# Antibody Fv variants against a Fusarium RanBP2-type domain-containing protein

The target was a RanBP2-type domain-containing protein from Fusarium.

Target sequence: MPMVNRIREDTEVWKCMRTNPDGTTCRGATEPAQMLCEKCGLKRDVGAVANNEDGKKIGELKKVEATGIEHWEFNDN

Starting Fv, numbered sequentially along each chain: VH: EVQLVQSGAEVKKPGESLKISCKGSGYTFTLYRLGWVRQMPGKGLEWMGIINPWNSRTRYSPSFQGQVTISADKSITTAYLQWSSLKASDTAMYYCARYQVLGLVIAIKLWGQGTLVTVSS VL: DIVMTQTPLSSPVTLGQPASISCRSSQSLLFIEGISLLSWLQQRPGQPPRLLIYEASNRASGVPDRFSGSGAGTDFTLKISRVEAEDVGVYYCMQDKKYPRTFGGGTKVEIK

Predicted complex (target, then binder):
Amino acid sequence: MPMVNRIREDTEVWKCMRTNPDGTTCRGATEPAQMLCEKCGLKRDVGAVANNEDGKKIGELKKVEATGIEHWEFNDN
Amino acid sequence: EVQLVQSGAEVKKPGESLKISCKGSGYTFTLYRLGWVRQMPGKGLEWMGIINPWNSRTRYSPSFQGQVTISADKSITTAYLQWSSLKASDTAMYYCARYQVLGLVIAIKLWGQGTLVTVSS
Amino acid sequence: DIVMTQTPLSSPVTLGQPASISCRSSQSLLFIEGISLLSWLQQRPGQPPRLLIYEASNRASGVPDRFSGSGAGTDFTLKISRVEAEDVGVYYCMQDKKYPRTFGGGTKVEIK
Repeated sequence: MPMVNRIREDTEVWKCMRTNPDGTTCRGATEPAQMLCEKCGLKRDVGAVANNEDGKKIGELKKVEATGIEHWEFNDN
Repeated sequence: EVQLVQSGAEVKKPGESLKISCKGSGYTFTLYRLGWVRQMPGKGLEWMGIINPWNSRTRYSPSFQGQVTISADKSITTAYLQWSSLKASDTAMYYCARYQVLGLVIAIKLWGQGTLVTVSS
Repeated sequence: DIVMTQTPLSSPVTLGQPASISCRSSQSLLFIEGISLLSWLQQRPGQPPRLLIYEASNRASGVPDRFSGSGAGTDFTLKISRVEAEDVGVYYCMQDKKYPRTFGGGTKVEIK
């Protein structure tokens, strides 16, 4: 699937996949309009997972440019 | 303080139009989804639909699809529920509700005070 | 649509005694990590609903610990360990898994 530069509009939440200081994975869920993770407070970064309205993973953030432009890879299902 | 403040009670006749409002304050309006819930007199709660003010994406319960319009005006941080032609069966209390992340998904946390709509001939 | 069935319809209870409310869903509410997507709401007379419990067992902020939720999958229970006068009202379960969201029919808790 081609990369796209916006989080897909049918995303219900994105999940933060950053590693916490204690070595665990954040997994905080956040609304797509919010760029800061509700759990850890850090900006959305590579590895973030987009979930649809049914809780299914539909995409992953693959690259963030220095300008802040995001590159997502979305699966059709 | 985070608040949802709804417009006042309405008394209408069948066939009239109506637009009721829910003003969000104390938070960034476009970051949270808003829903509408109906409660007919003496009855339980019914989910009507949801709007994301960020992108105006809506989703309706099948029971309300085509019966009402949900919209938002982010410039005045206000969501709306609208009928083009009221029926007596629309007599009910209408709540707006704000979703937020609770655990792993979004769920309703905050409720408006309700708007009583009475439709009678 | 996921149908939510509550029992009993009415639960008269003596002050200080426990109350127990059942909610059953027509489809599993199980999500990832063993979490079930079920909320409990309280509606006191003349007031809007208030969130008590989310994800079946997590108390919302400010909710007294006499309220507890349990269950998973399709069968859920809300318990009030010692009913107080302020607990009078109607209690609803609500599923948070699929659209449209759906509610149970409500259980009225009242003091006898």

All structures and binding effects were computed with a model, not measured.

## 1. Heavy W54V

Heavy W54V, in CDR-H2, weakened the modelled interaction relative to the starting Fv, which remained the working design. The tryptophan had rested against target I7, P32 and A33, whereas valine made no lasting contact. It was probably too small to span this nonpolar patch.

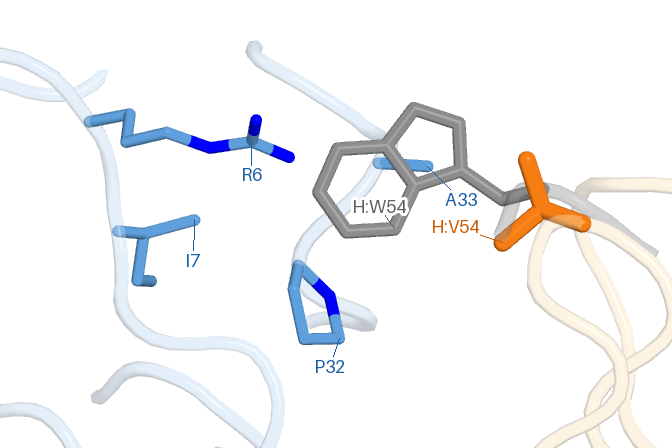
Heavy W54V near target R6, I7, P32 and A33, with the old side chain in gray, the new one in orange and target residues in blue. Each close-up shows one of several predicted models, with close polar atoms joined by dashes; some don't hold up in repeat predictions, and the text doesn't count them.

## 2. Light R101N

With light R101N in CDR-L3, the modelled interaction became much weaker, and the candidate was dropped. Arginine had formed a salt bridge with target E12, which a shorter, neutral asparagine could not supply. That loss was the likely cause, although the candidate could not be placed reliably on the target.

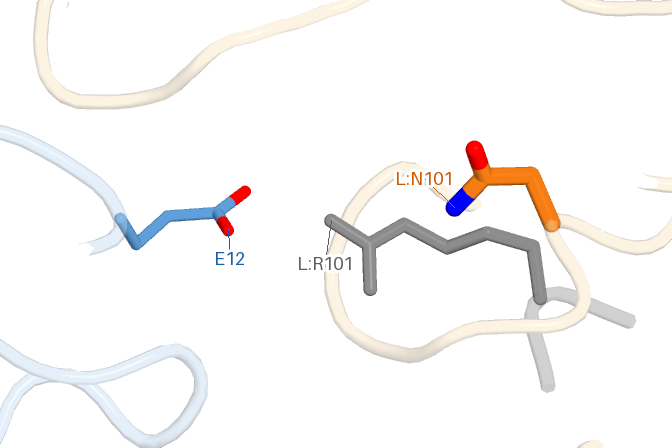
Light R101N beside target E12.

## 3. Heavy L31S, Y32M and R59G

Combining heavy L31S and Y32M in CDR-H1 with heavy R59G in CDR-H2 gave a weaker modelled interaction, so none was kept. Serine stayed against target Q34 and added a backbone hydrogen bond there, but lost leucine's contact with target A33. Methionine, like the tyrosine before it, only grazed the target. Glycine removed the salt bridge to target E53, while heavy R57 gained contact with target E9. The individual effects could not be separated.

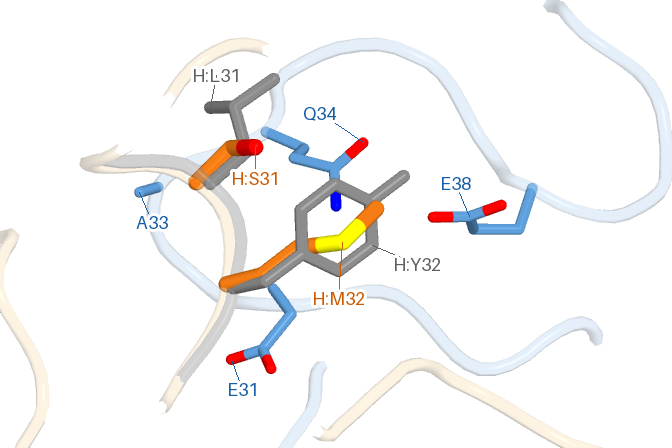
Heavy L31S and Y32M with target E31, A33, Q34 and E38.

## 4. Heavy W54I

The heavy W54I candidate was predicted to interact more weakly and was set aside. Isoleucine merely brushed target A33, giving up target I7 and P32, and heavy R33 lost its salt bridge to target E31. Together with the valine result, this suggested that the patch needed the breadth of the indole ring as well as hydrophobicity.

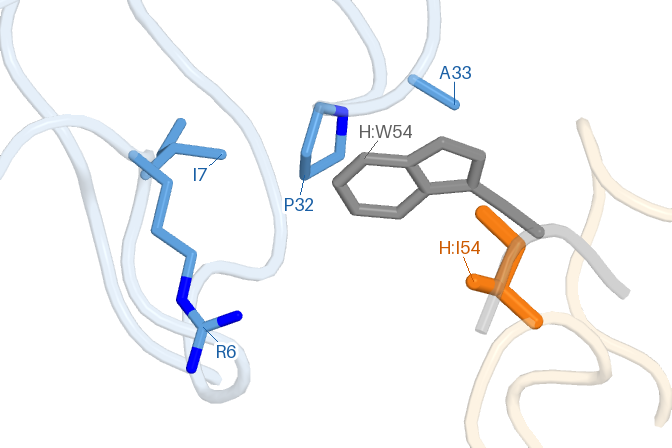
Heavy W54I with target R6, I7, P32 and A33.

## 5. Light Y99A

Light Y99A, in CDR-L3, sharply weakened the modelled interaction and was discarded. Tyrosine had hydrogen-bonded to target E12 while lying against both it and target E53. Alanine offered neither a hydroxyl nor a ring, a plausible reason why no dependable bound structure emerged.

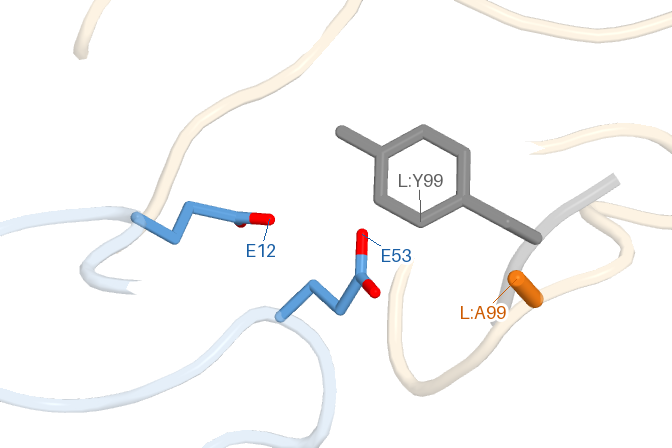
Light Y99A near target E12 and E53.

## 6. Heavy G103T

After heavy G103T in CDR-H3, the modelled interaction was about the same, and glycine was retained. Both residues only skimmed target A29, so the added side chain apparently had little to engage. Elsewhere, heavy R57 picked up target E9, and heavy R33 lost its hydrogen bond to the backbone of target T11.

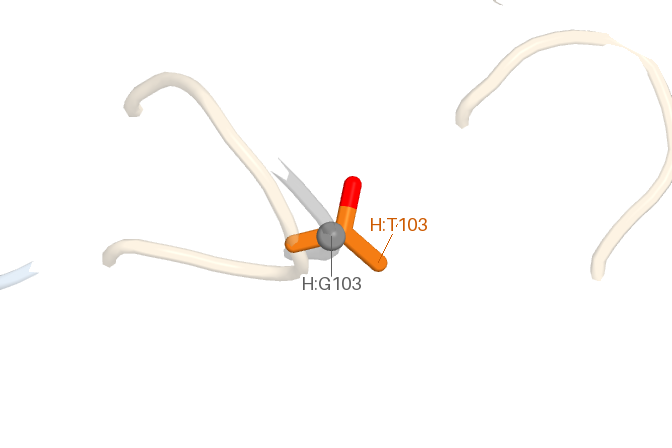
Heavy G103T, with no target residue close enough to be drawn.

## 7. Heavy R59Y

The modelled interaction weakened with heavy R59Y, leaving the working design unchanged. Tyrosine found no stable contact to replace arginine's salt bridge to target E53. Unlike candidate 3, this mutation isolated the position, and it suggested that bulk could not substitute for positive charge.

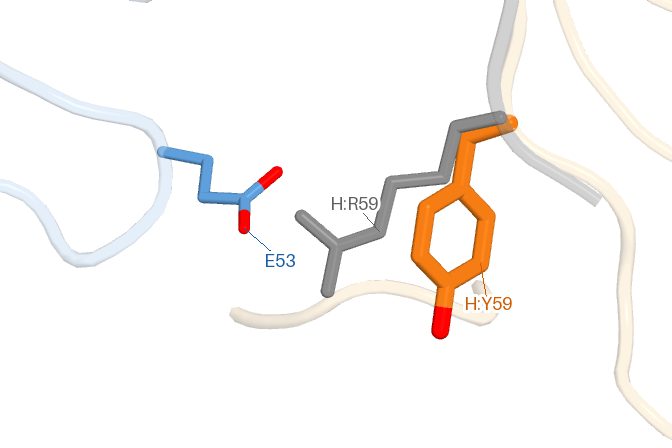
Heavy R59Y beside target E53.

## 8. Heavy R57K, R59N and L104N

Heavy R57K and R59N in CDR-H2, together with heavy L104N in CDR-H3, made the modelled interaction weaker and were not carried forward. Both arginines had formed salt bridges with target E53, and heavy R57 had also leaned on target D10. Their replacements made only glancing contacts, even though lysine preserved the charge. Heavy position 104 remained peripheral, and heavy R33 lost its hydrogen bond to target T11. The lost salt bridges were a likely cause, but no single mutation could be blamed.

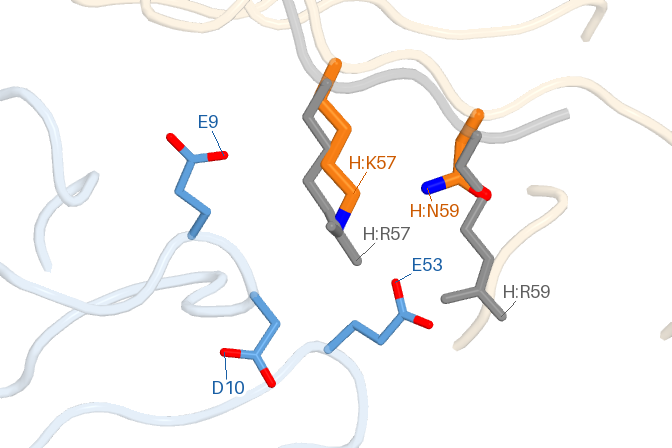
Heavy R57K and R59N with target E9, D10 and E53.

## 9. Light K97R

Light K97R, in CDR-L3, strengthened the modelled interaction, and this candidate became the working design. Lysine had scarcely reached target E53, whereas arginine formed a salt bridge with target D54. That aspartate also gained a salt bridge from light K98 and contact with light F31, although heavy R33 lost its hydrogen bond to target T11. Since the charge was unchanged, arginine's longer reach and broad guanidinium group probably made the difference.

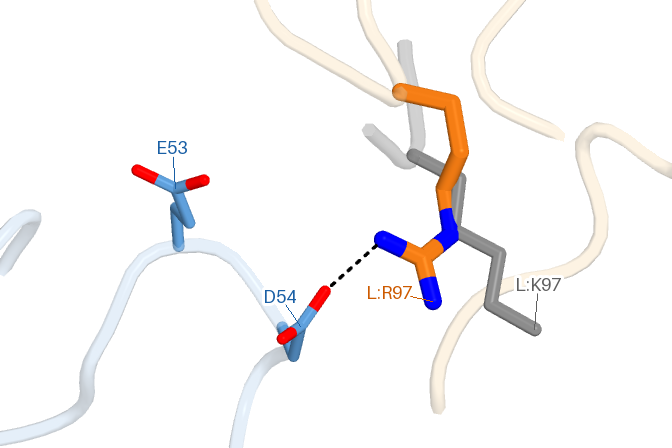
Light K97R near target E53 and D54.

## 10. Heavy R33Y

Introducing heavy R33Y into CDR-H1 left the modelled interaction far weaker, so arginine stayed. It had formed salt bridges with target E12 and E31 and a hydrogen bond to the backbone of target E12. The candidate's binding geometry was uncertain, but a rigid, neutral ring seemed a poor match for this acidic site.

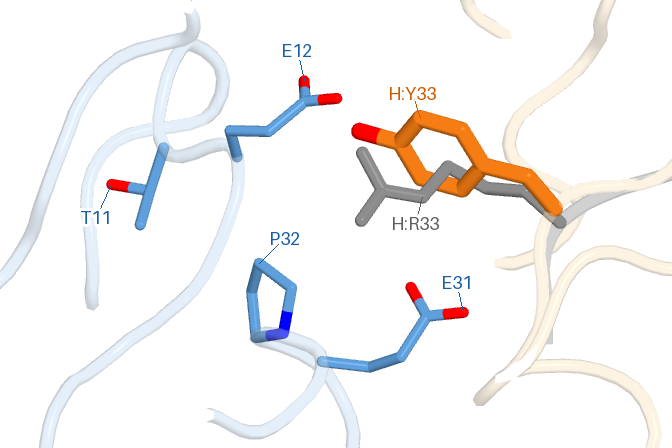
Heavy R33Y laid onto the earlier design's pose, with target T11, E12, E31 and P32.

## 11. Heavy L31I

Heavy L31I, in CDR-H1, produced a stronger modelled interaction and joined light K97R in the working design. Isoleucine kept leucine's contact with target Q34 but traded target A33 for target E31. Heavy Y32 and V101 also settled against that glutamate, the valine adding a backbone hydrogen bond, while heavy R33 lost its salt bridge to it. Branching closer to the backbone may have allowed a snugger local fit that outweighed this loss.

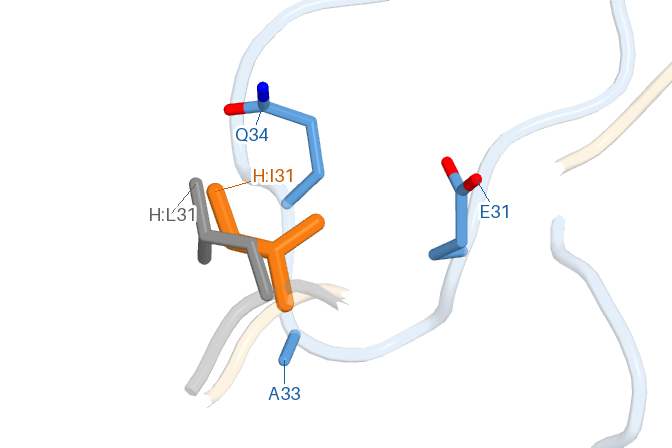
Heavy L31I with target E31, A33 and Q34.

## 12. Heavy Y32V and V101I with light Y99V

A candidate carrying heavy Y32V, heavy V101I and light Y99V had a weaker modelled interaction and was rejected. Contact with target E31 faded at heavy positions 31, 32 and 101, including the backbone hydrogen bond. The new CDR-H3 isoleucine kept target A29 and T30 and reached target E38, while heavy I31 and I106 gained target A33 and V13, respectively. Light V99 lost tyrosine's hold on target E12 and E53. This echoed candidate 5, though the heavy mutations may also have contributed.

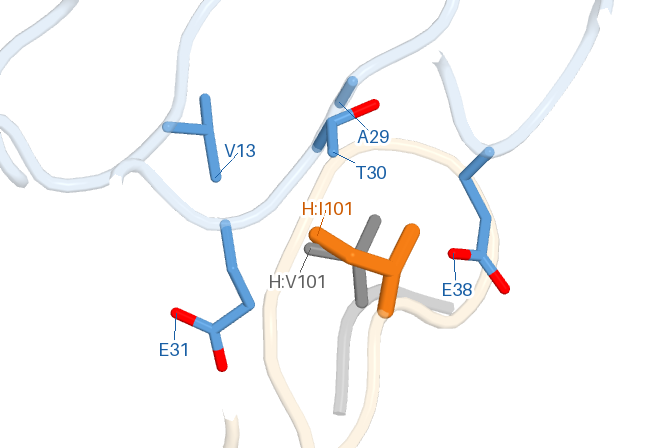
Heavy V101I with target V13, A29, T30, E31 and E38.

## 13. Light F31Y

Light F31Y, in CDR-L1, made little difference to the modelled interaction and was not adopted. Tyrosine kept phenylalanine's contact with target G55 but lost that with target D54, whose backbone gained a hydrogen bond from light R97. These shifts may have cancelled out.

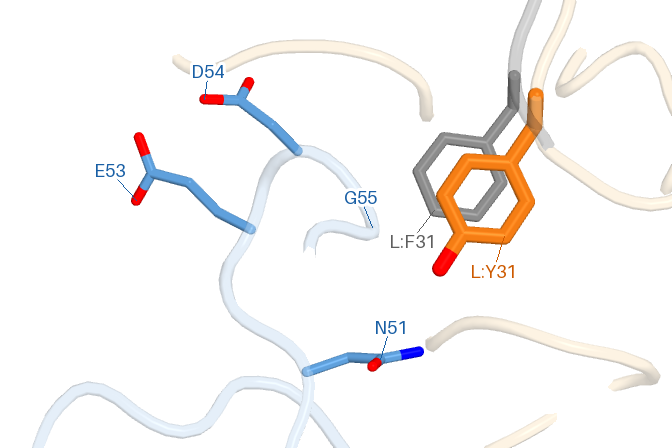
Light F31Y near target N51, E53, D54 and G55.

## 14. Heavy L34M, I106P and A107V

With heavy L34M in CDR-H1 and heavy I106P and A107V in CDR-H3, the modelled interaction grew stronger, and all three entered the working design. Proline sat against target E12, which isoleucine had only grazed in the preceding working design. Heavy R33 also closed against target E12 and regained its hydrogen bond to the target T11 backbone, while heavy V101 reached target V13.

Heavy positions 34 and 107 had no persistent target contact before or after. Proline may have constrained the loop while the other mutations adjusted internal packing, but none was tested alone.

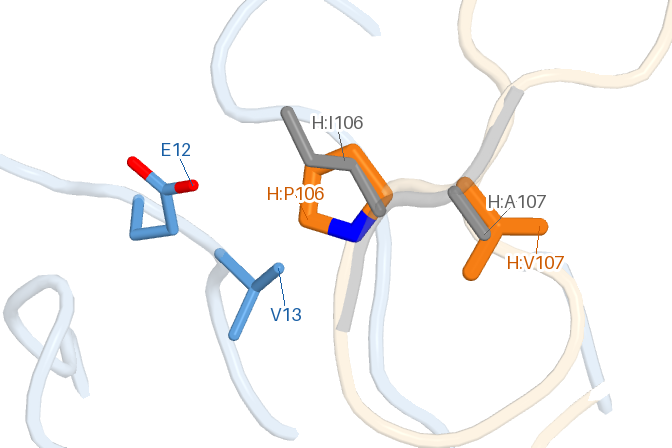
Heavy I106P and A107V with target E12 and V13.

## 15. Light I32E

The modelled interaction held roughly steady with light I32E in CDR-L1, so isoleucine remained. Glutamate exchanged isoleucine's contact with target G55 for a salt bridge to target K15, but neighboring light E33 lost its own bridge to that lysine. The charge pair had apparently just moved. Heavy V101 also lost target V13, and light F31 lost target D54.

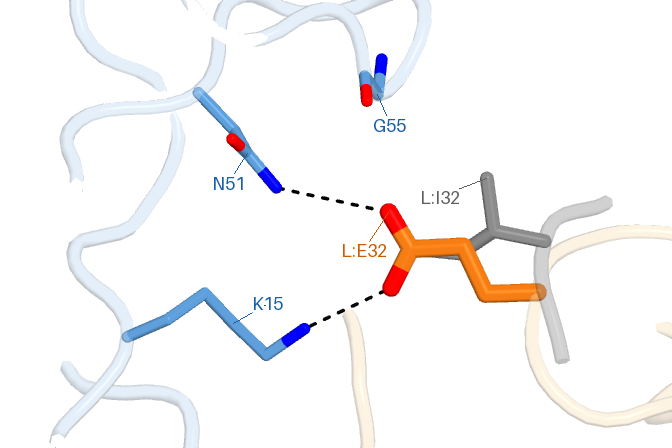
Light I32E near target K15, N51 and G55.

## The resulting design

Candidate 14 ranked best overall, with a much stronger modelled interaction than the starting Fv. It carried heavy L31I, L34M, I106P and A107V, plus light K97R.

Final sequence: VH: EVQLVQSGAEVKKPGESLKISCKGSGYTFTIYRMGWVRQMPGKGLEWMGIINPWNSRTRYSPSFQGQVTISADKSITTAYLQWSSLKASDTAMYYCARYQVLGLVPVIKLWGQGTLVTVSS VL: DIVMTQTPLSSPVTLGQPASISCRSSQSLLFIEGISLLSWLQQRPGQPPRLLIYEASNRASGVPDRFSGSGAGTDFTLKISRVEAEDVGVYYCMQDRKYPRTFGGGTKVEIK

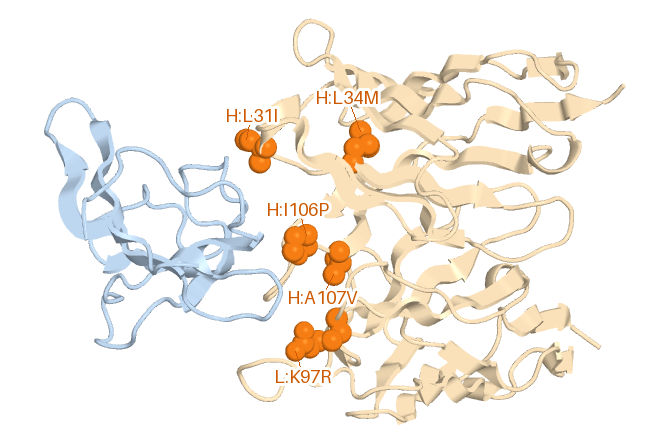
The whole final complex, with the target in pale blue, the binder in pale orange and side chains that differ from the start as orange spheres.

## What the predictions favored

The predictions favored long, positively charged side chains facing this acidic surface: heavy R33 and light R101 at target E12, heavy R59 at target E53, and light R97 at target D54, where arginine outranked lysine. They also favored large aromatics, with heavy W54 covering target I7, P32 and A33, and light Y99 providing a ring and a hydrogen bond at target E12.

Around these anchors, shape appeared to matter. Isoleucine was preferred to leucine at heavy position 31, and heavy M34, P106 and V107 were favored as a group.

The changes most to avoid were neutral replacements of the arginines at target E12 and truncation of light Y99 to alanine. Smaller aliphatic residues at heavy position 54 and loss of charge at heavy position 59 were also disfavored. Adding a side chain with little to contact, or an acid aimed at an already paired target lysine, brought no predicted gain.